Student: The target is the transport-associated OB type 2 domain-containing protein from a Leucobacter species.

Target sequence: MATFAGDGNLFPVTHARPGSGGTVVATPIGNFESTMQVDSPSTVLVRPEDVQIVERHAGIESRVRSTFYYGATLEVELELGEVVVHATTAGTRAEQIAAGDLVGIRVAPDNVILLSGEGS

Starting minibinder: MSAEEKRDALYDLYLDASAEYERTGSKALIDEFYARYEEAMEQVSEPEDRRMIRYVRDIARRYFEMLIRNRQQ

The two are predicted to dock like this:
């Protein structure tokens, strides 16, 4: 189960282990690699501007729920099953991204933030 | 091996299988994941523990199905 909290997407970590470049985590929407080395991460945080919208077969497949054009930026809501992910991208992409489209999402390992918290 | 240790081993195998499939297209570790899952379910009797292990299978299955679909198209 993932939520949007302030200006970040939060995904619970269901499992974590060391990887070659940091930490590999499993979440309900898929697995991510992070360059952070965290032993017991509880949550993945991804900022909306760090969610890359790519061709649907090049990332975790999602459906565009809505777009909001603000000139310099385009805010996008993406459905991945029951989860809604928020992305911020260049406003010039408004002509290429529309509600109902199938797209992929990708997050660079430098932008996968791992948070530790008390277990609950 | 406790139910929690079985769950963690299945998660590790899920991550290994995903990486191997993405790299090579081989389903060998995906097949191993399901075999290990079935073995775990034969050995675990407590309902809560069984739900915990089944949840790993559900997460992995969704992700494996996406990976296979993506590689074929």
């Amino acid at each position: 189960m993932a939520t949007f909290a302030g200006d970040g997407n939060l995904f619970p970590v269901t499992h974590a282990r060391p990887g070659s470049g940091g930490t590999v985590v499993a979440t309900p929407i898929g697995n991510f690699e992070s360059t952070m080395q965290v032993d017991s991460p509880s949550t993945v945080l991804v900022r909306p501007e760090d969610v890359q919208i790519v061709e649907r077969h090049a990332g975790i497949e999602s459906r565009v729920r809505s777009t909001f054009y603000y000139g310099a930026t385009l805010e996008v809501e993406l459905e991945l099953g029951e989860v809604v992910v928020h992305a911020t991208t260049a406003g010039t992409r408004a002509e290429q991204i529309a509600a109902g489209d199938l797209v992929g999402i990708r997050v660079a390992p430098d932008n996968v933030i791992l948070l530790s918290g008390e277990g609950s | 091996m406790s139910a929690e240790e079985k769950r963690d081993a299945l998660y590790d195998l899920y991550l290994d299988a995903s990486a191997e499939y993405e790299r090579t297209g081989s389903k060998a570790l995906i097949d191993e994941f399901y075999a290990r899952y079935e073995e775990a379910m034969e050995q675990v009797s407590e309902p809560e523990d069984r739900r915990m292990i089944r949840y790993v299978r559900d997460i992995a299955r969704r992700y494996f199905e996406m990976l296979i679909r993506n590689r074929q198209q």

Tutor: All structures and binding outcomes here are computed predictions, not measurements.

Student: Take Y to P at position 14 and D to E at position 16. With the starting design as the reference, is this variant better, worse or tied?

Tutor: Predicted to be far worse. Binder Y14 hydrogen-bonds to target N31, and binder D16 forms a salt bridge with target R17, but the variant has no reliable placement. Proline may disrupt the first helix, though neither change is tested alone.

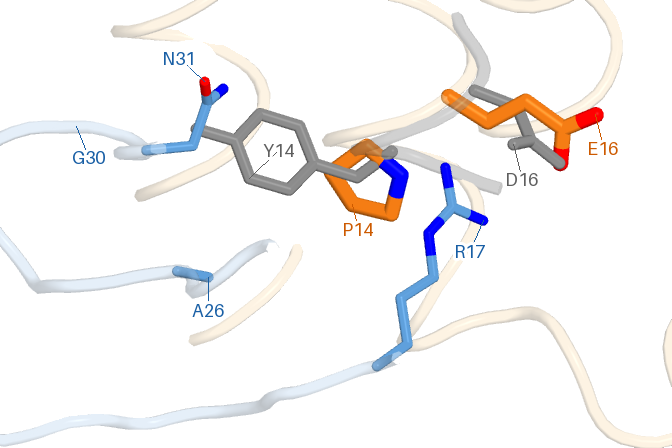
Binder Y to P at 14 and D to E at 16, laid onto the reference pose, with old side chains gray, new ones orange, and target R17, A26, G30 and N31 blue. Throughout, dashed lines are the polar contacts of just the one model drawn; some don't hold up in repeat predictions, and the text doesn't count them.

Student: Is binding up, down or flat after D to Q at position 8?

Tutor: Sharply down, as modelled. Binder D8 rests against target H15, and with glutamine the docking becomes uncertain. The longer side chain may fit poorly there.

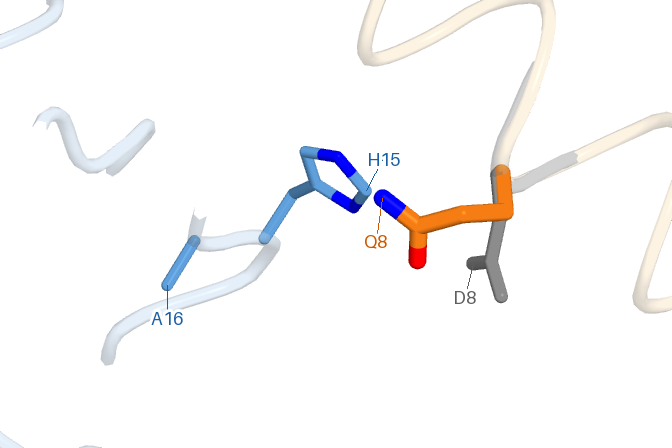
Binder D to Q at 8, overlaid on the reference pose by target H15 and A16.

Student: Would R to M at position 69 make a stronger or weaker binder?

Tutor: Much weaker, by prediction. Binder R69, on the third helix, forms a salt bridge with target E61. Methionine cannot pair with that negative charge, which may be why no convincing complex emerges.

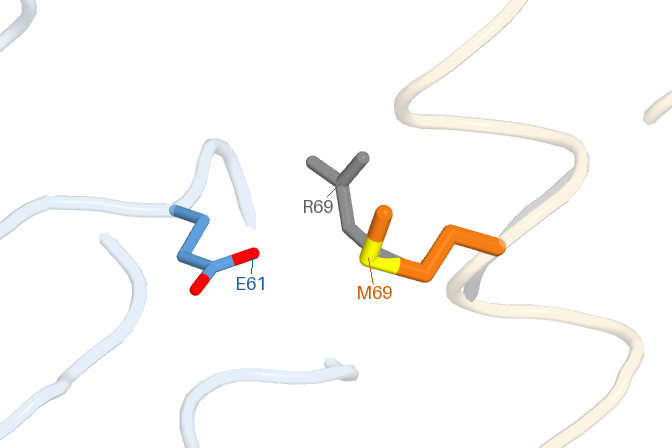
Binder R to M at 69, overlaid on the reference pose by target E61.

Student: Is Y to H at position 11 worse than the reference?

Tutor: Yes, predicted binding is far worse. Binder Y11 hydrogen-bonds to target T14 and lies against target T14, H15 and A26. The histidine variant cannot be placed reliably, so its contacts offer no explanation.

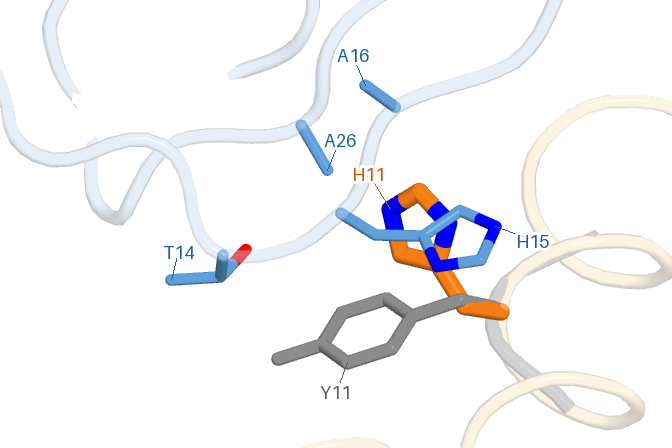
Binder Y to H at 11, overlaid on the reference pose by target T14, H15 and A26.

Student: Is S to Y at position 18 likely to harm binding?

Tutor: Yes, severe harm is expected. Binder S18 only grazes target N31, and tyrosine leaves the binding mode unresolved. Perhaps there is too little room for a ring.

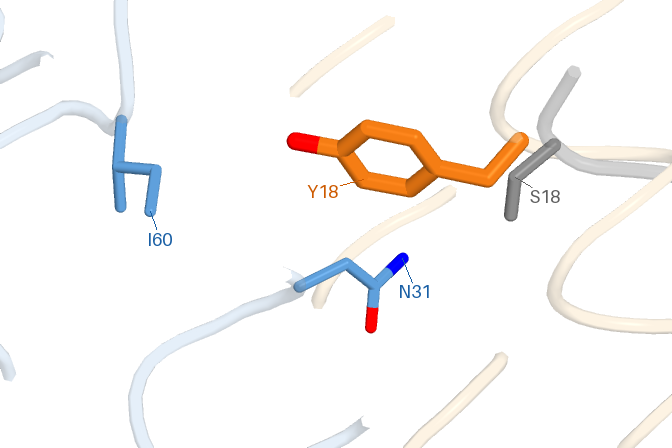
Binder S to Y at 18, with target N31 and I60.

Student: Would ordering D to L at position 8 with Y to S at position 63 give me a better binder?

Tutor: No, a much worse one is predicted. In the reference, binder D8 meets target H15, while binder Y63 covers target G30 and N31. Serine would cover less, but with two changes and no trustworthy pose, the cause stays open.

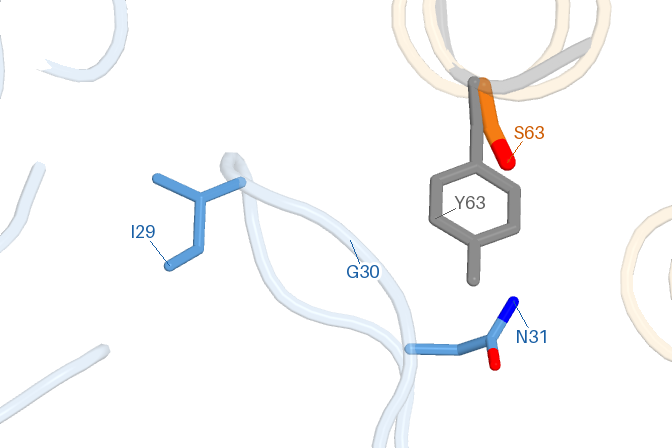
Binder Y to S at 63, overlaid on the reference pose by target I29, G30 and N31.

Student: How would you tag D to F at position 12: better, worse or tie?

Tutor: Worse, by a wide computed margin. Binder D12 hydrogen-bonds to target H15 and has a backbone hydrogen bond with target R17. Phenylalanine's bulky side chain cannot hydrogen-bond, a plausible reason the variant finds no clear position.

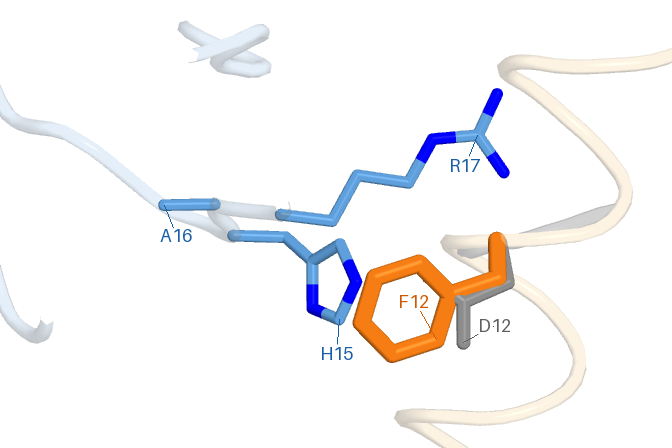
Binder D to F at 12, overlaid on the reference pose by target H15, A16 and R17.

Student: Up, down or flat after Y to T at position 11 and D to W at position 16?

Tutor: Predicted binding is far down. The binder gives up both the ring beside target T14, H15 and A26 and the charge facing target R17. Its placement is uncertain, and either change could be responsible.

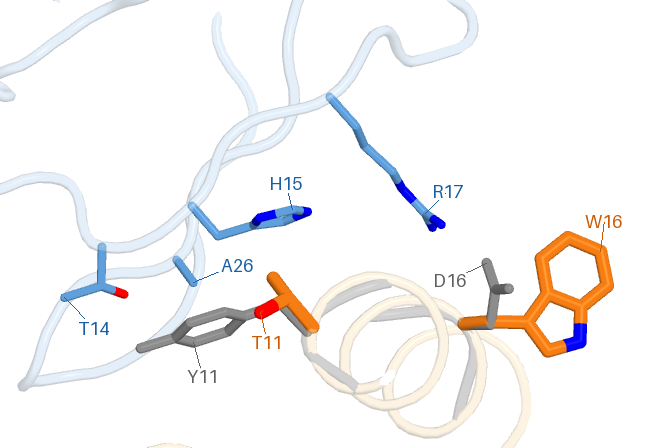
Binder Y to T at 11 and D to W at 16, overlaid on the reference pose by target T14, H15, R17 and A26.

Student: Stronger or weaker with Y to M at position 11, Y to H at position 14, L to Y at position 15 and N to Y at position 70?

Tutor: Much weaker, as modelled. Besides replacing two hydrogen-bonding tyrosines, this alters binder L15, which sits against target R17, V24 and N31, and binder N70, which hydrogen-bonds to target H57. No dependable complex results, and the effects cannot be separated.

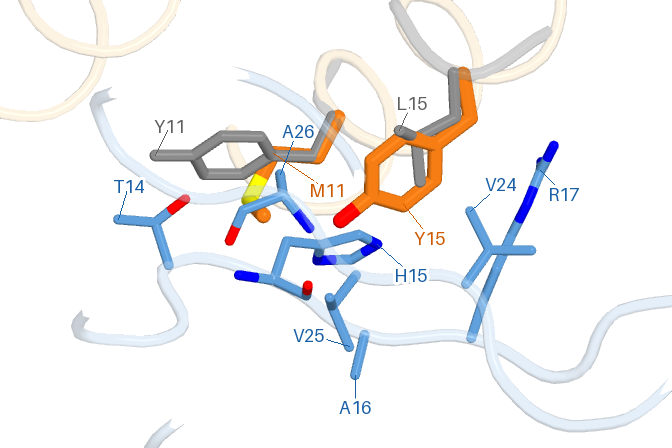
Binder L to Y at 15 and Y to M at 11, overlaid on the reference pose by target T14, H15, R17, V24 and A26.

Student: Is K to I at position 6 with R to Q at position 62 worse than the reference?

Tutor: No, it is predicted to bind better, and both changes enter the new reference. Binder position 6 has no consistent target contact with either residue. Binder R62 hydrogen-bonds to the backbone of target P28, whereas Q62 merely brushes that proline. These contacts do not explain the gain.

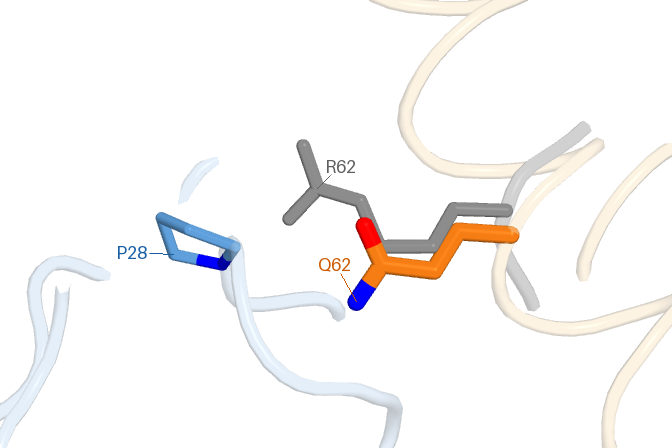
Binder R to Q at 62, with target P28.

Student: Are Y to Q at position 11 and Y to L at position 14 likely to be harmful together?

Tutor: Yes, very harmful to predicted binding. The binder's tyrosines hydrogen-bond to target T14 and N31 respectively, and without them the docking is unclear. Leucine has no polar group for target N31, though that may be only part of the cause.

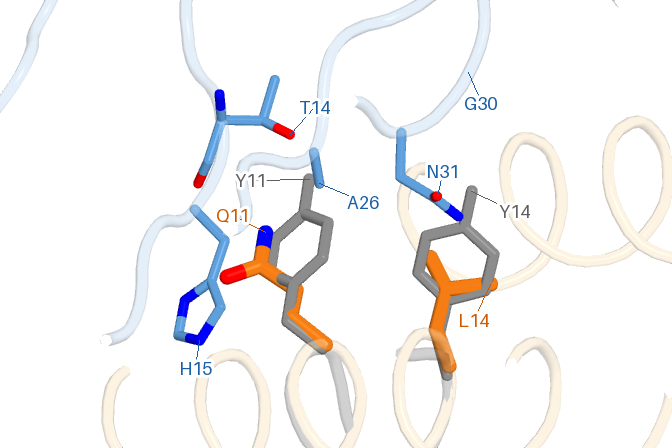
Binder Y to Q at 11 and Y to L at 14, overlaid on the reference pose by target T14, H15 and N31.

Student: Would ordering Y to F at position 55 and Y to F at position 63 get me a better binder?

Tutor: No, expect a far worse one. Binder Y55 skims target T14 and P28, while F55 skims only T14. Binder F63 still covers target G30 and N31, but the binder shifts. One or both lost hydroxyls may help set its position.

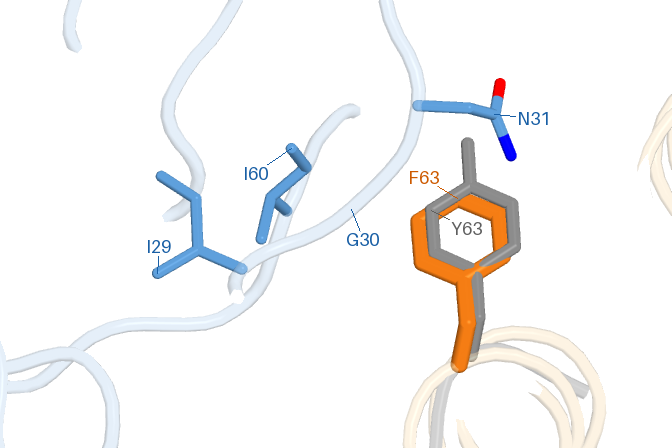
Binder Y to F at 63, with target I29, G30, N31 and I60.

Student: Better, worse or tie for D to L at position 12, Q to R at position 62, R to K at position 69 and N to H at position 70?

Tutor: Far worse in the prediction. The changes affect the binder's hydrogen bonds to target H15, R17 and the backbone of H57 and G59, its light touch on target P28, and its salt bridge to target E61. No credible pose appears. Losing binder D12 is a suspect, given the earlier phenylalanine result, but is not isolated here.

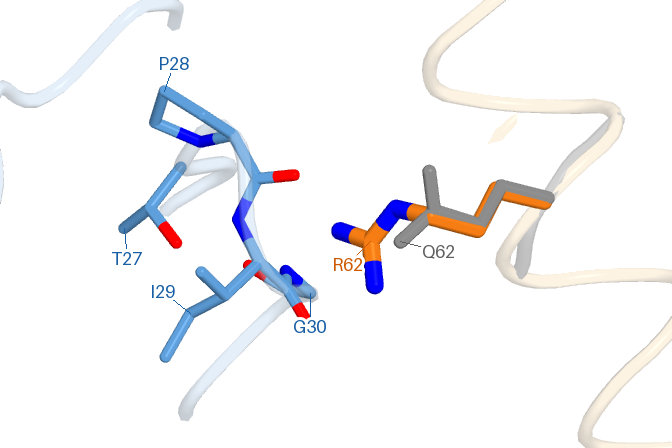
Binder Q to R at 62, overlaid on the reference pose by target T27, P28, I29 and G30.

Student: Is binding up, down or flat after Y to N at position 11?

Tutor: Up, as computed, so this becomes the reference. Binder N11 still leans on target H15 but gives up the tyrosine's hydrogen bond to target T14 and its packing against T14 and A26. The contacts do not reveal why asparagine helps where histidine hurts.

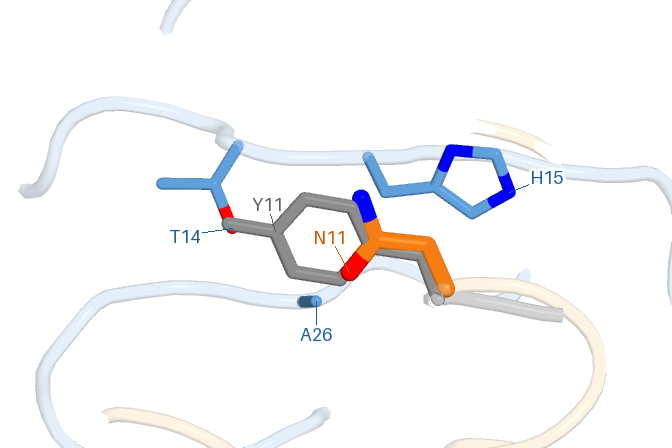
Binder Y to N at 11, with target T14, H15 and A26.

Student: Stronger or weaker with D to N at position 8, N to Y at position 11, L to F at position 15 and Q to R at position 62?

Tutor: Stronger, by prediction, and all four changes carry forward. Binder N8 stays against target H15, binder Y11 recovers its earlier contacts, and binder R62 again bonds to the backbone of target P28. Binder F15 keeps leucine's contacts with target R17, V24 and N31 and adds H15, V25 and A26. Its flat ring plausibly covers these strands more fully, though no single change can take the credit.

Elsewhere, binder Y14 now nestles against target N31, binder N70 gains a hydrogen bond to the backbone of target H57, and binder I59 loses its packing against target T14.

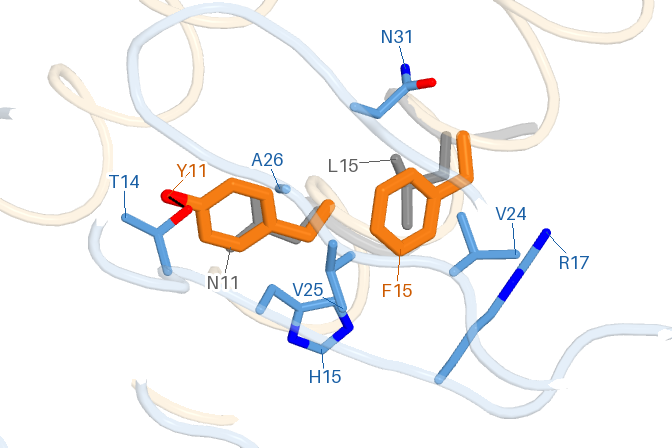
Binder L to F at 15 and N to Y at 11, with target T14, H15, R17, V24, V25, A26 and N31.

Student: Is R to H at position 7 with N to Q at position 70 worse than the reference?

Tutor: Yes, far worse in modelled binding. Binder R7 has no lasting target contact, and H7 just reaches target T14. Binder N70 hydrogen-bonds to target H57's side chain and the backbone of H57 and G59. Binder Q70 still lies against H57 but bonds to the backbone of target R56 and G59 instead. Its extra length may suit this loop poorly, although position 7 could also contribute.

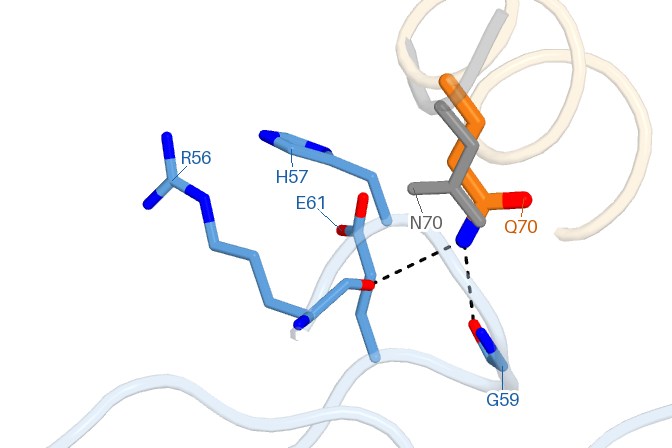
Binder N to Q at 70, with target R56, H57, G59 and E61.

Student: Which design is best overall?

Tutor: The current reference, with a confidently modelled interface and far better predicted binding than the start. Its net changes are K to I at position 6, D to N at position 8 and L to F at position 15.

Final sequence: MSAEEIRNALYDLYFDASAEYERTGSKALIDEFYARYEEAMEQVSEPEDRRMIRYVRDIARRYFEMLIRNRQQ

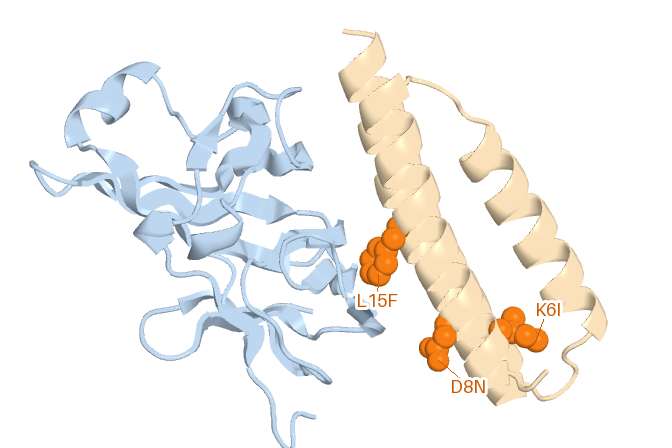
The final complex, with the target pale blue, the binder pale orange and side chains that differ from the start as orange spheres.

Student: What does this target want from a binder?

Tutor: On the binder's first helix, the predictions favor rings against the target's strands, flanked by short polar residues. Binder F15 spreads over target V24 to A26, binder Y14 meets target N31, binder N8 and D12 engage target H15, and binder D16 pairs with target R17. Position 11 accepts tyrosine or asparagine.

On the third helix, they favor binder Y63 over target G30 and N31, hydrophobic M66 against target I60, positive R69 opposite target E61, and the short amide of N70 at target H57 and G59. Position 62 accommodates arginine or glutamine beside target P28.

Single changes argue against glutamine at binder position 8, histidine at 11, phenylalanine at 12, tyrosine at 18 and methionine at 69. Replacing binder Y14, D16, Y63 or N70 also looks risky, though those predictions come only from combined changes.